Biochemist: The feature I notice first on this target, a BrnT family toxin from Pseudomonadota, is a phenylalanine at the centre of a run of three on one strand. These toxins are the ribonuclease half of a bacterial toxin-antitoxin pair. Here is the chain we are looking at.
Target: MKIEYDTLKNQRNIAERSIDFNSVKDFDFATAFFFIDKRKSYPEIRYIAVGYLKKRLHVLCFSKINNGIRVISFRKANAREGVKYEKLLTLD
The binder is a small helical protein of 91 residues.
Starting binder: RKKRRLLLWLIDSFFMAEFFAEMANDAESFKMVLRIYKRYLRFFDSFLEEMDKDKGGFSKEELKEVRRSYKKYKKQYEELKKEYKEFKKSQ

Co-folded model of the target and the binder:
């Protein structure tokens, strides 16, 4: 799976959040929950995945590309998002 | 209303599963997408069980389309399992 992103956005994310967009390759998509980002009318559909990177819940925003994804944002989940994730687990 | 949001979420989740299925090309990616399908089919099964008890404002025609979608995704899952078996043989 290819991982694309804006290099300047990634540099900022590393500097401000200590998260490299390339770490998405270690993100657990199999146990993540997916949503379509409806906050704006985007030219391409944007997806949100809430799931684990290693042992910490994260929120990944991305769009589809040929054979991969374009990372738009990648950050740790906040407490409210963690509560929501736990609620969705009760559907399992 | 709650049931409609859950249905939309299930459909959106399967769009994502189909996307990962298109990219599956190694053992890790096949296993990942098979887990995604299995999980969301389980959610869909539970949704259909709830619809058998309470249709939640869904028309008969809408329920027919919902069951058609479920059958489509279940068929995709079975085909993907076969594809993974063939992939393993070629290794």
């Amino acid at each position: 799976m290819k991982i694309e992103y804006d290099t300047l956005k990634n540099q900022r994310n590393i500097a401000e959040r200590s998260i490299d967009f390339n770490s998405v390759k270690d993100f657990d998509f199999a146990t993540a929950f997916f949503f379509i980002d409806k906050r704006k009318s985007y030219p391409e559909i944007r997806y949100i995945a809430v799931g684990y990177l290693k042992k910490r819940l994260h929120v990944l925003c991305f769009s589809k590309i040929n054979n991969g994804i374009r990372v738009i944002s990648f950050r740790k989940a906040n407490a409210r998002e963690g509560v929501k994730y736990e609620k969705l687990l009760t559907l399992d | 209303r709650k049931k409609r949001r859950l249905l939309l979420w299930l459909i959106d989740s399967f769009f994502m599963a189909e996307f990962f299925a298109e990219m599956a090309n190694d053992a890790e990616s096949f296993k990942m997408v098979l887990r995604i399908y299995k999980r969301y089919l389980r959610f869909f099964d539970s949704f259909l069980e709830e619809m058998d008890k309470d249709k939640g404002g869904f028309s008969k025609e809408e329920l027919k389309e919902v069951r058609r979608s479920y059958k489509k995704y279940k068929k995709q899952y079975e085909e993907l399992k076969k594809e993974y078996k063939e992939f393993k043989k070629s290794q």
The phenylalanine I mean is the target's F34. What meets it at the start?

Structural biologist: A good share of the binder. From helix 1, M16 and F20 pack on F34, and W9 hydrogen-bonds to its backbone while lying against the target's F33, F35 and L91. From helix 2, Y40 packs on F34 too. Around that greasy centre sit polar contacts, such as the binder's R39 and R42 pairing with the target's D92. Nothing here was measured in a lab: the structures are computed, and each effect is called from how a structure prediction model scores the interface.

Biochemist: First round, then: L8E, in helix 1. Does it make this a weaker binder of the target?

Structural biologist: L8 has no steady contact with the target, so little is given up. The prediction is no, a stronger one, by a plain margin, and L8E becomes the running best. The new E8 forms a salt bridge with the target's K38. Opposite charges attract, which probably accounts for at least part of the gain.

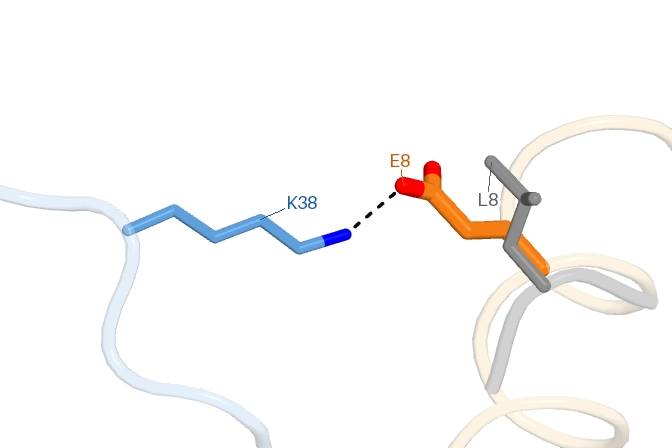
Close-up of L8E, with the old side chain in gray, the new one in orange and the target's K38 in blue. The close-ups each come from a single predicted structure, whose polar contacts are dashed; some don't hold up in repeat predictions, and the text doesn't count them.

Biochemist: Next, a pair: E8A/F43R. E8 holds that salt bridge to K38, and F43, in helix 2, packs on the target's F33, L91 and D92. If both were made, would binding suffer?

Structural biologist: Yes, predicted binding suffers, and the running best stays. A8 reaches nothing. R43 still lies on F33 and L91 and gains a salt bridge with D92, but the binder's D12 loses its own salt bridge with K38, and R39 loses a hydrogen bond to the backbone of T31. The lost charge pairing at K38 may matter, though the round can't say which substitution does the harm.

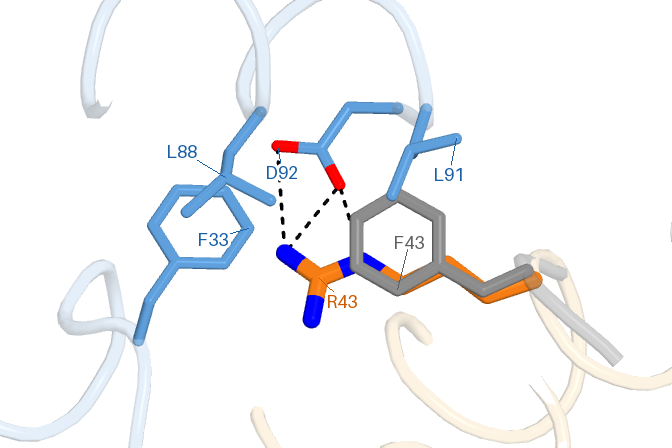
Close-up of F43R, with the target's F33, L88, L91 and D92.

Biochemist: Help me understand S13I. S13 is in helix 1 and only grazes the target's F34. How does the change affect how well the binder recognises the target?

Structural biologist: Recognition is predicted to suffer, so S13 stays. The curious part is that I13 does pack on F34, greasy against greasy. Elsewhere, though, E8 loses its salt bridge with K38, and W9 lets go of F33 and L88. My inference is that these losses outweigh the local gain.

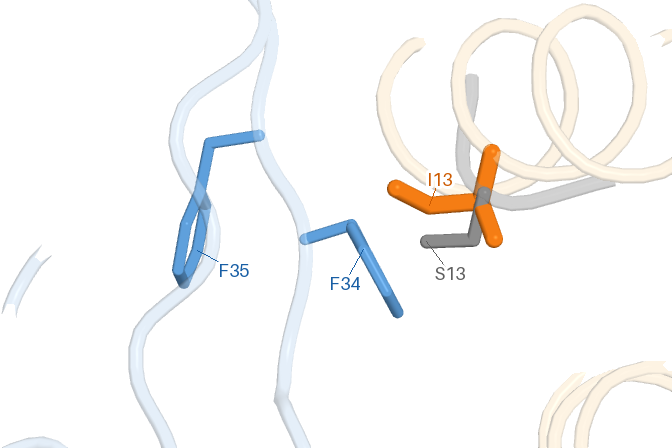
Close-up of S13I, with the target's F34 and F35.

Biochemist: Now I36K, in helix 2. I36 packs on the target's A30 and F34. Is the binder weaker for it?

Structural biologist: Yes, much weaker by prediction, and I36 is kept. The model no longer settles on a dependable placement for the complex, so there are no new contacts worth reading. A likely reason is that lysine brings a positive charge to a spot where the target offers alanine and phenylalanine.

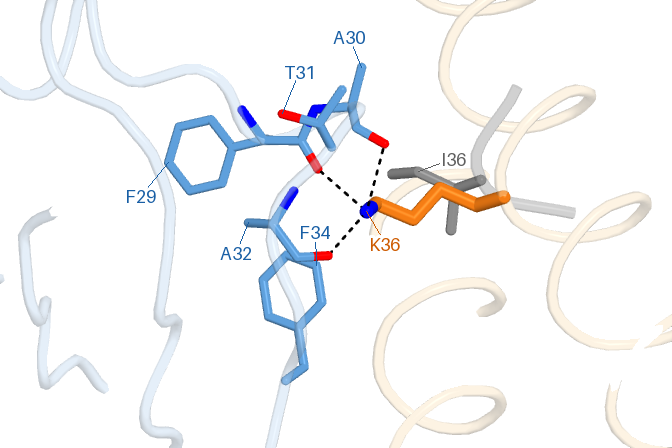
Close-up of I36K, with the target's F29, A30, T31, A32 and F34.

Biochemist: D12 packs on the target's I36 and also has a salt bridge with K38. If D12Y were made, would binding suffer?

Structural biologist: It would, according to the model, and D12 remains. Y12 still packs on the target's I36, but tyrosine has no negative charge to offer K38, and the salt bridge is gone. That loss is the simplest explanation. F15 also comes away from the target's Y47, and the binder's I36 from F34.

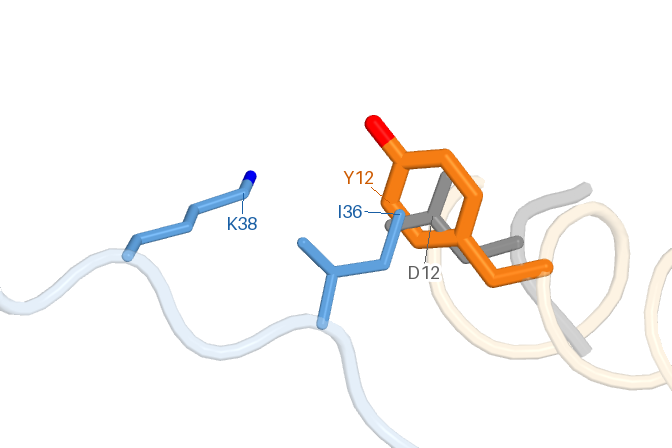
Close-up of D12Y, with the target's I36 and K38.

Biochemist: Another pair, F15L/Y40L. F15 packs on the target's Y47. Y40 packs on F34 and hydrogen-bonds to the backbone of A32. What happens to recognition?

Structural biologist: It is predicted to look essentially the same, and neither substitution is carried forward. Yet neither leucine keeps a steady contact with the target, and W9 and I36 each lose one as well. The contacts don't explain why so much can go at no predicted cost. Perhaps those two aromatics contribute less than they appear to, or one leucine offsets the other.

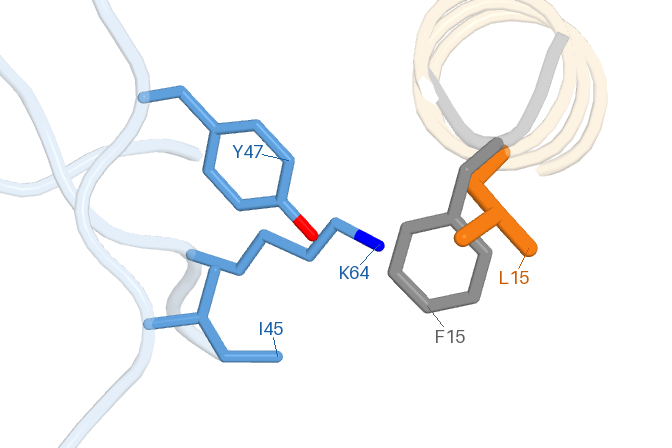
Close-up of F15L, with the target's I45, Y47 and K64.

Biochemist: Staying at that position, F15E puts a charge where the ring lay on Y47. Does that weaken the binder?

Structural biologist: No, the model expects a far stronger one, and F15E joins L8E in the running best. E15 gives up Y47 and comes only lightly near the target's K64. Attraction between opposite charges may help, but so slight a contact hardly accounts for so large a gain. Nearby, F20 picks up M1 and I36 picks up F29, while W9 loses L88.

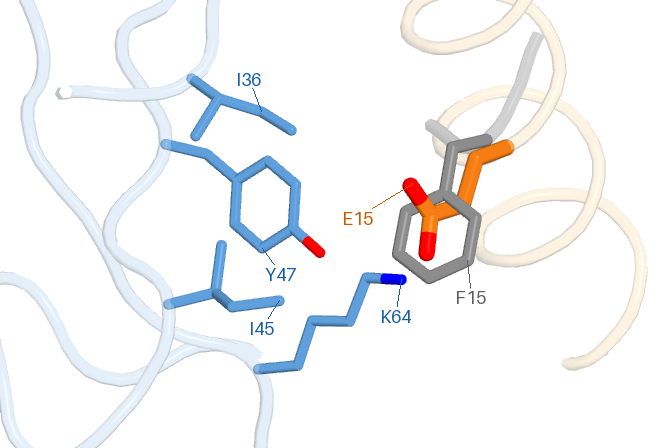
Close-up of F15E, with the target's I36, I45, Y47 and K64.

Biochemist: Then W9M/E28K. W9 packs on F33, F35 and L91 and hydrogen-bonds to the backbone of F34, while E28, in helix 2, touches nothing steadily. Would binding suffer?

Structural biologist: Yes, severely, by prediction, and both original residues stay. M9 still packs on F33 and F35 but loses L91 and the hydrogen bond, since methionine's side chain has no N–H to give. K28 makes no steady contact either. The loss at position 9 is the more visible suspect, but the two changes came together, so that remains an inference.

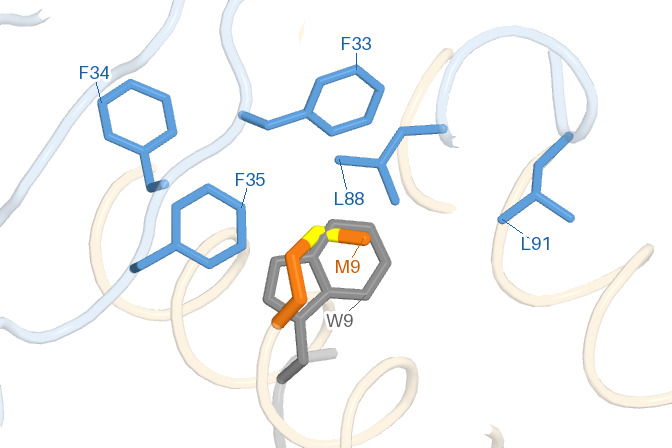
Close-up of W9M, with the target's F33, F34, F35, L88 and L91.

Biochemist: F19Y adds just one hydroxyl. F19, in helix 1, packs on the target's K64 and I69. How does recognition fare?

Structural biologist: It suffers, the model predicts, and F19 is retained. Y19 keeps K64 and gains hydrogen bonds to the backbone of I65 and G68, but its packing on I69 is gone. Presumably a polar group suits this greasy spot poorly, and the new hydrogen bonds don't make up for it.

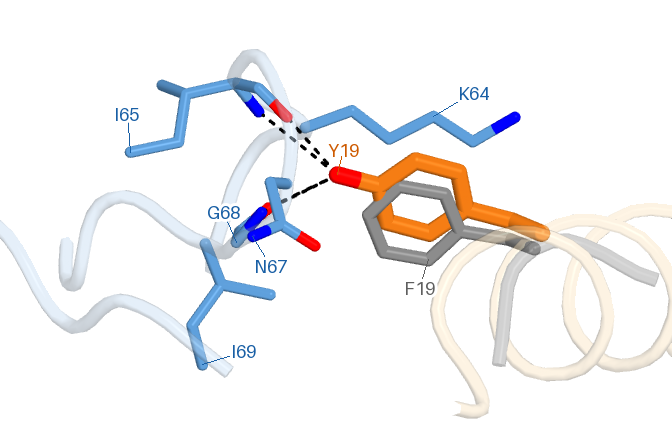
Close-up of F19Y, with the target's K64, I65, N67, G68 and I69.

Biochemist: S13I returns, this time with I36M. S13 still only brushes F34, and the binder's I36 packs on F29, A30 and F34. Is the result a weaker binder?

Structural biologist: No, a stronger one is predicted, by a plain margin. Both substitutions are carried forward, alongside L8E and F15E. I13 merely brushes F34, and M36 keeps A30 and F34 but drops F29. R39 gains a hydrogen bond to the backbone of A30, while Y40 loses its contacts with A32 and F34, and R42 its salt bridge with D92. That tally doesn't explain a gain. S13I alone looked harmful in an earlier background, so I36M may be what helps, but no round tests it by itself.

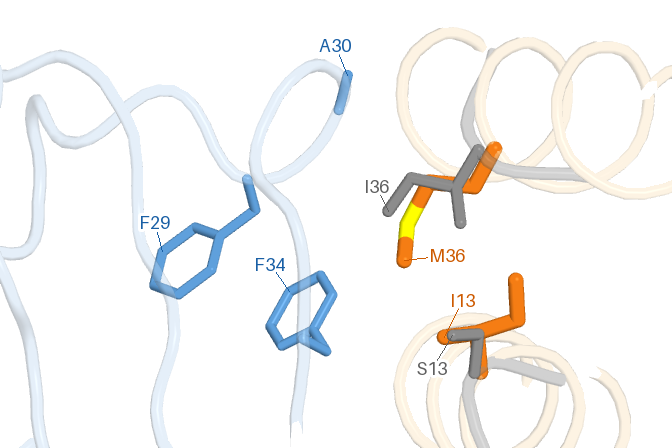
Close-up of I36M and S13I, with the target's F29, A30 and F34.

Biochemist: Further along helix 2, R42P/E50K. R42 now barely reaches D92, and E50 has no steady contact. Would binding suffer?

Structural biologist: Yes, badly, in the model's estimate, and the running best is unchanged. P42 touches nothing steadily, and K50 only skims D92. The larger shift is at W9, which loses L91 and its hydrogen bond to F34's backbone. Proline tends to disrupt a helix, which could disturb the whole surface, but E50K is mixed in here.

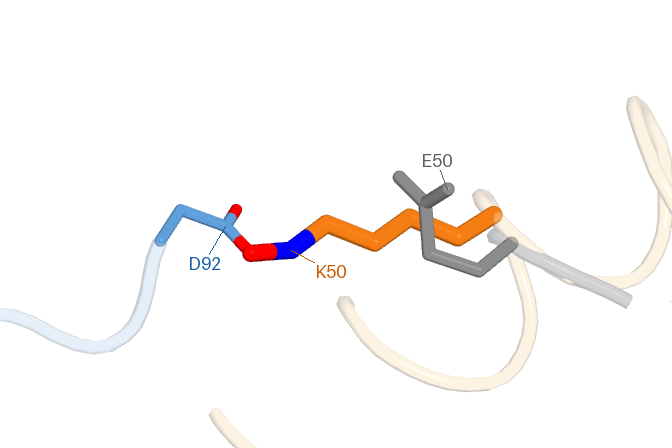
Close-up of E50K, with the target's D92.

Biochemist: So take E50K alone, still starting from an E50 that touches nothing. What does it do to recognition?

Structural biologist: Recognition is predicted to suffer, though not as drastically as with the pair, and E50 stays. That leaves room for P42 to have added harm of its own. K50 has no steady contact either, and the one recorded loss is R39's hydrogen bond to the backbone of A30. Why a residue this remote should matter isn't clear from the contacts.

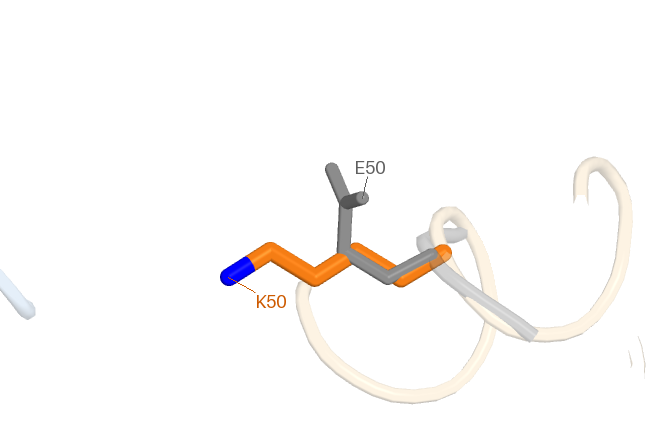
Close-up of E50K, with no target residue close enough to be drawn.

Biochemist: Next is F19Y/M23I. F19 packs on K64 and I69, and M23, also in helix 1, packs on the target's M1, N67 and G68. Does the pair weaken the binder?

Structural biologist: Yes, a much weaker one is predicted, and neither is kept. Y19 again trades I69 for hydrogen bonds to the backbone of I65 and G68, and it packs on K64 and G68. I23 holds M1 and N67 but loses G68, perhaps because isoleucine is shorter. F19Y has already looked unfavorable alone, while M23I's share can't be separated.

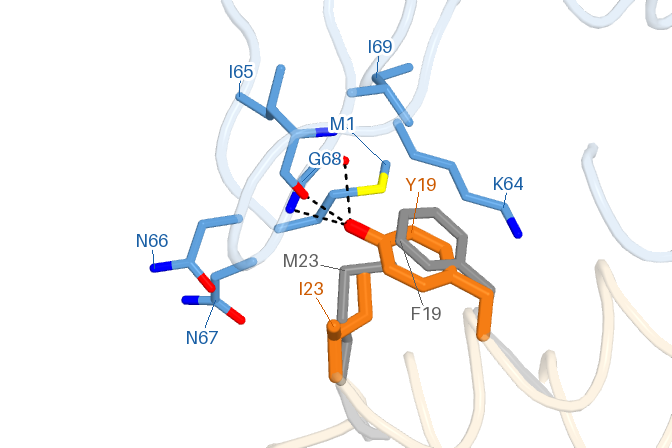
Close-up of F19Y and M23I, with the target's M1, K64, I65, N66, N67, G68 and I69.

Biochemist: W9M comes back with a different partner, the binder's own K38 changed to glutamate: W9M/K38E. W9 has its usual packing and hydrogen bond, and the binder's K38 has no steady contact. Would binding suffer?

Structural biologist: Yes, heavily, on the model's reading, so W9 and K38 both stay. M9 packs on F33, F35 and L88, but L91 and the hydrogen bond to F34's backbone are lost again. E38 touches nothing steadily, and R39 drops hydrogen bonds to the backbone of A30 and A32. W9M is common to two steep predicted losses, which strengthens the suspicion without isolating it.

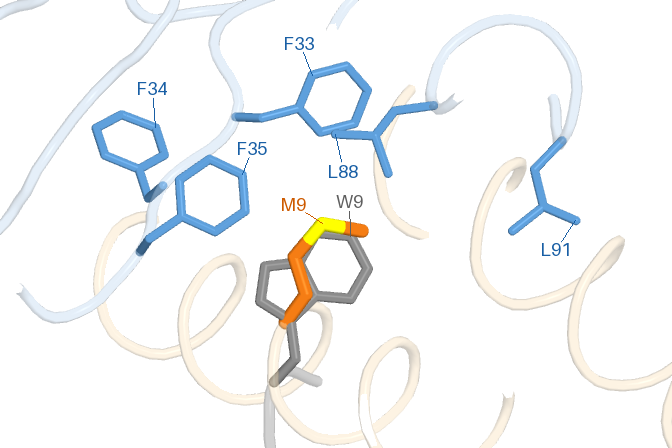
Close-up of W9M, with the target's F33, F34, F35, L88 and L91.

Biochemist: And F19Y alone, now that I13 and M36 are in place? F19 still packs on K64 and I69. I wonder how recognition responds.

Structural biologist: It is predicted to suffer greatly, more than in the earlier background, and F19 stays. The local picture repeats: K64 kept, I69 lost, hydrogen bonds to the backbone of I65 and G68 gained. I13 even packs on F34 now, without rescuing the result. The same inference holds, that this spot prefers a ring without a hydroxyl.

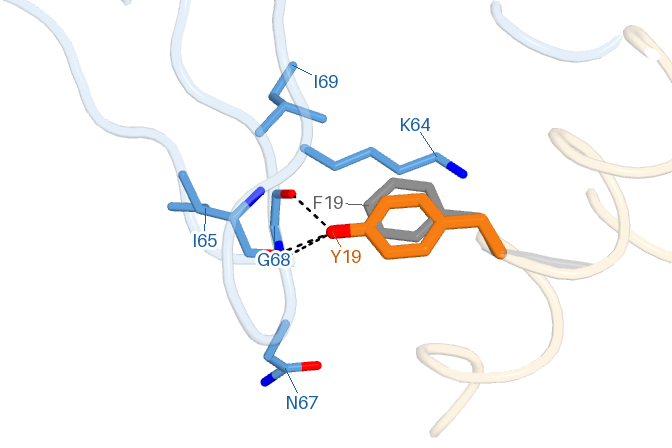
Close-up of F19Y, with the target's K64, I65, N67, G68 and I69.

Biochemist: D12T, then. In the present model D12 packs on the target's I36, with no salt bridge to K38. Does the substitution make a weaker binder?

Structural biologist: No, predicted binding is essentially unchanged, and D12 is retained. T12 packs on F35, I36 and Y47, so it touches more of the target without any predicted benefit. With no salt bridge left to lose, a small neutral side chain may simply be tolerated.

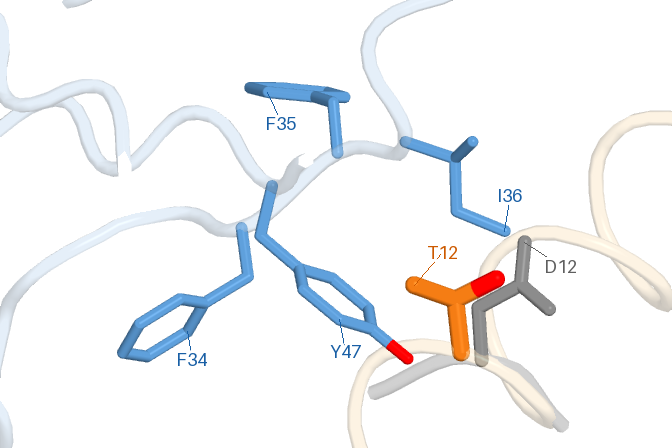
Close-up of D12T, with the target's F34, F35, I36 and Y47.

Biochemist: Where does that leave the overall best?

Structural biologist: With the design carrying L8E, S13I, F15E and I36M, predicted to be a far stronger binder than the start.
Final binder: RKKRRLLEWLIDIFEMAEFFAEMANDAESFKMVLRMYKRYLRFFDSFLEEMDKDKGGFSKEELKEVRRSYKKYKKQYEELKKEYKEFKKSQ

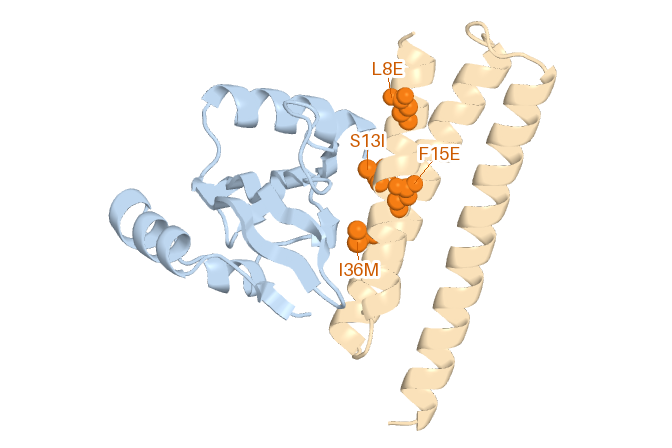
The whole final complex, with the target in pale blue, the binder in pale orange and the side chains that differ from the start as orange spheres.

Biochemist: What does this target want from a binder, then?

Structural biologist: The predictions favor a greasy core with charge placed around it. At position 9 they favor tryptophan, which covers F33, F35 and L91 and hydrogen-bonds to F34's backbone; methionine looks poor, though it was never tried alone. Position 19 wants phenylalanine against K64 and I69, and tyrosine is disfavored in every round that has it. Position 36 wants an uncharged, greasy side chain over A30 and F34: isoleucine and methionine both serve, and lysine is the one to avoid.

Biochemist: And the charged positions?

Structural biologist: Glutamate is favored at 8 and 15, on the side of the target's K38 and K64. The reason is less secure than the trend, since E15 barely nears K64 and the final model lists no steady contact for E8. Position 12 accepts aspartate or threonine, but tyrosine looked worse when a salt bridge was at stake. R39 hydrogen-bonds to the backbone of A30, T31 and A32 and pairs with D92, so it seems worth keeping, though it was never varied. The same goes for M16, F20 and M32, which pack on the greasy surface. F43 and M23 were changed only alongside other residues, so their preferences stay open. Finally, the predictions advise against lysine at 50 and, more tentatively, proline at 42. Whether any of these designs really binds is still unknown.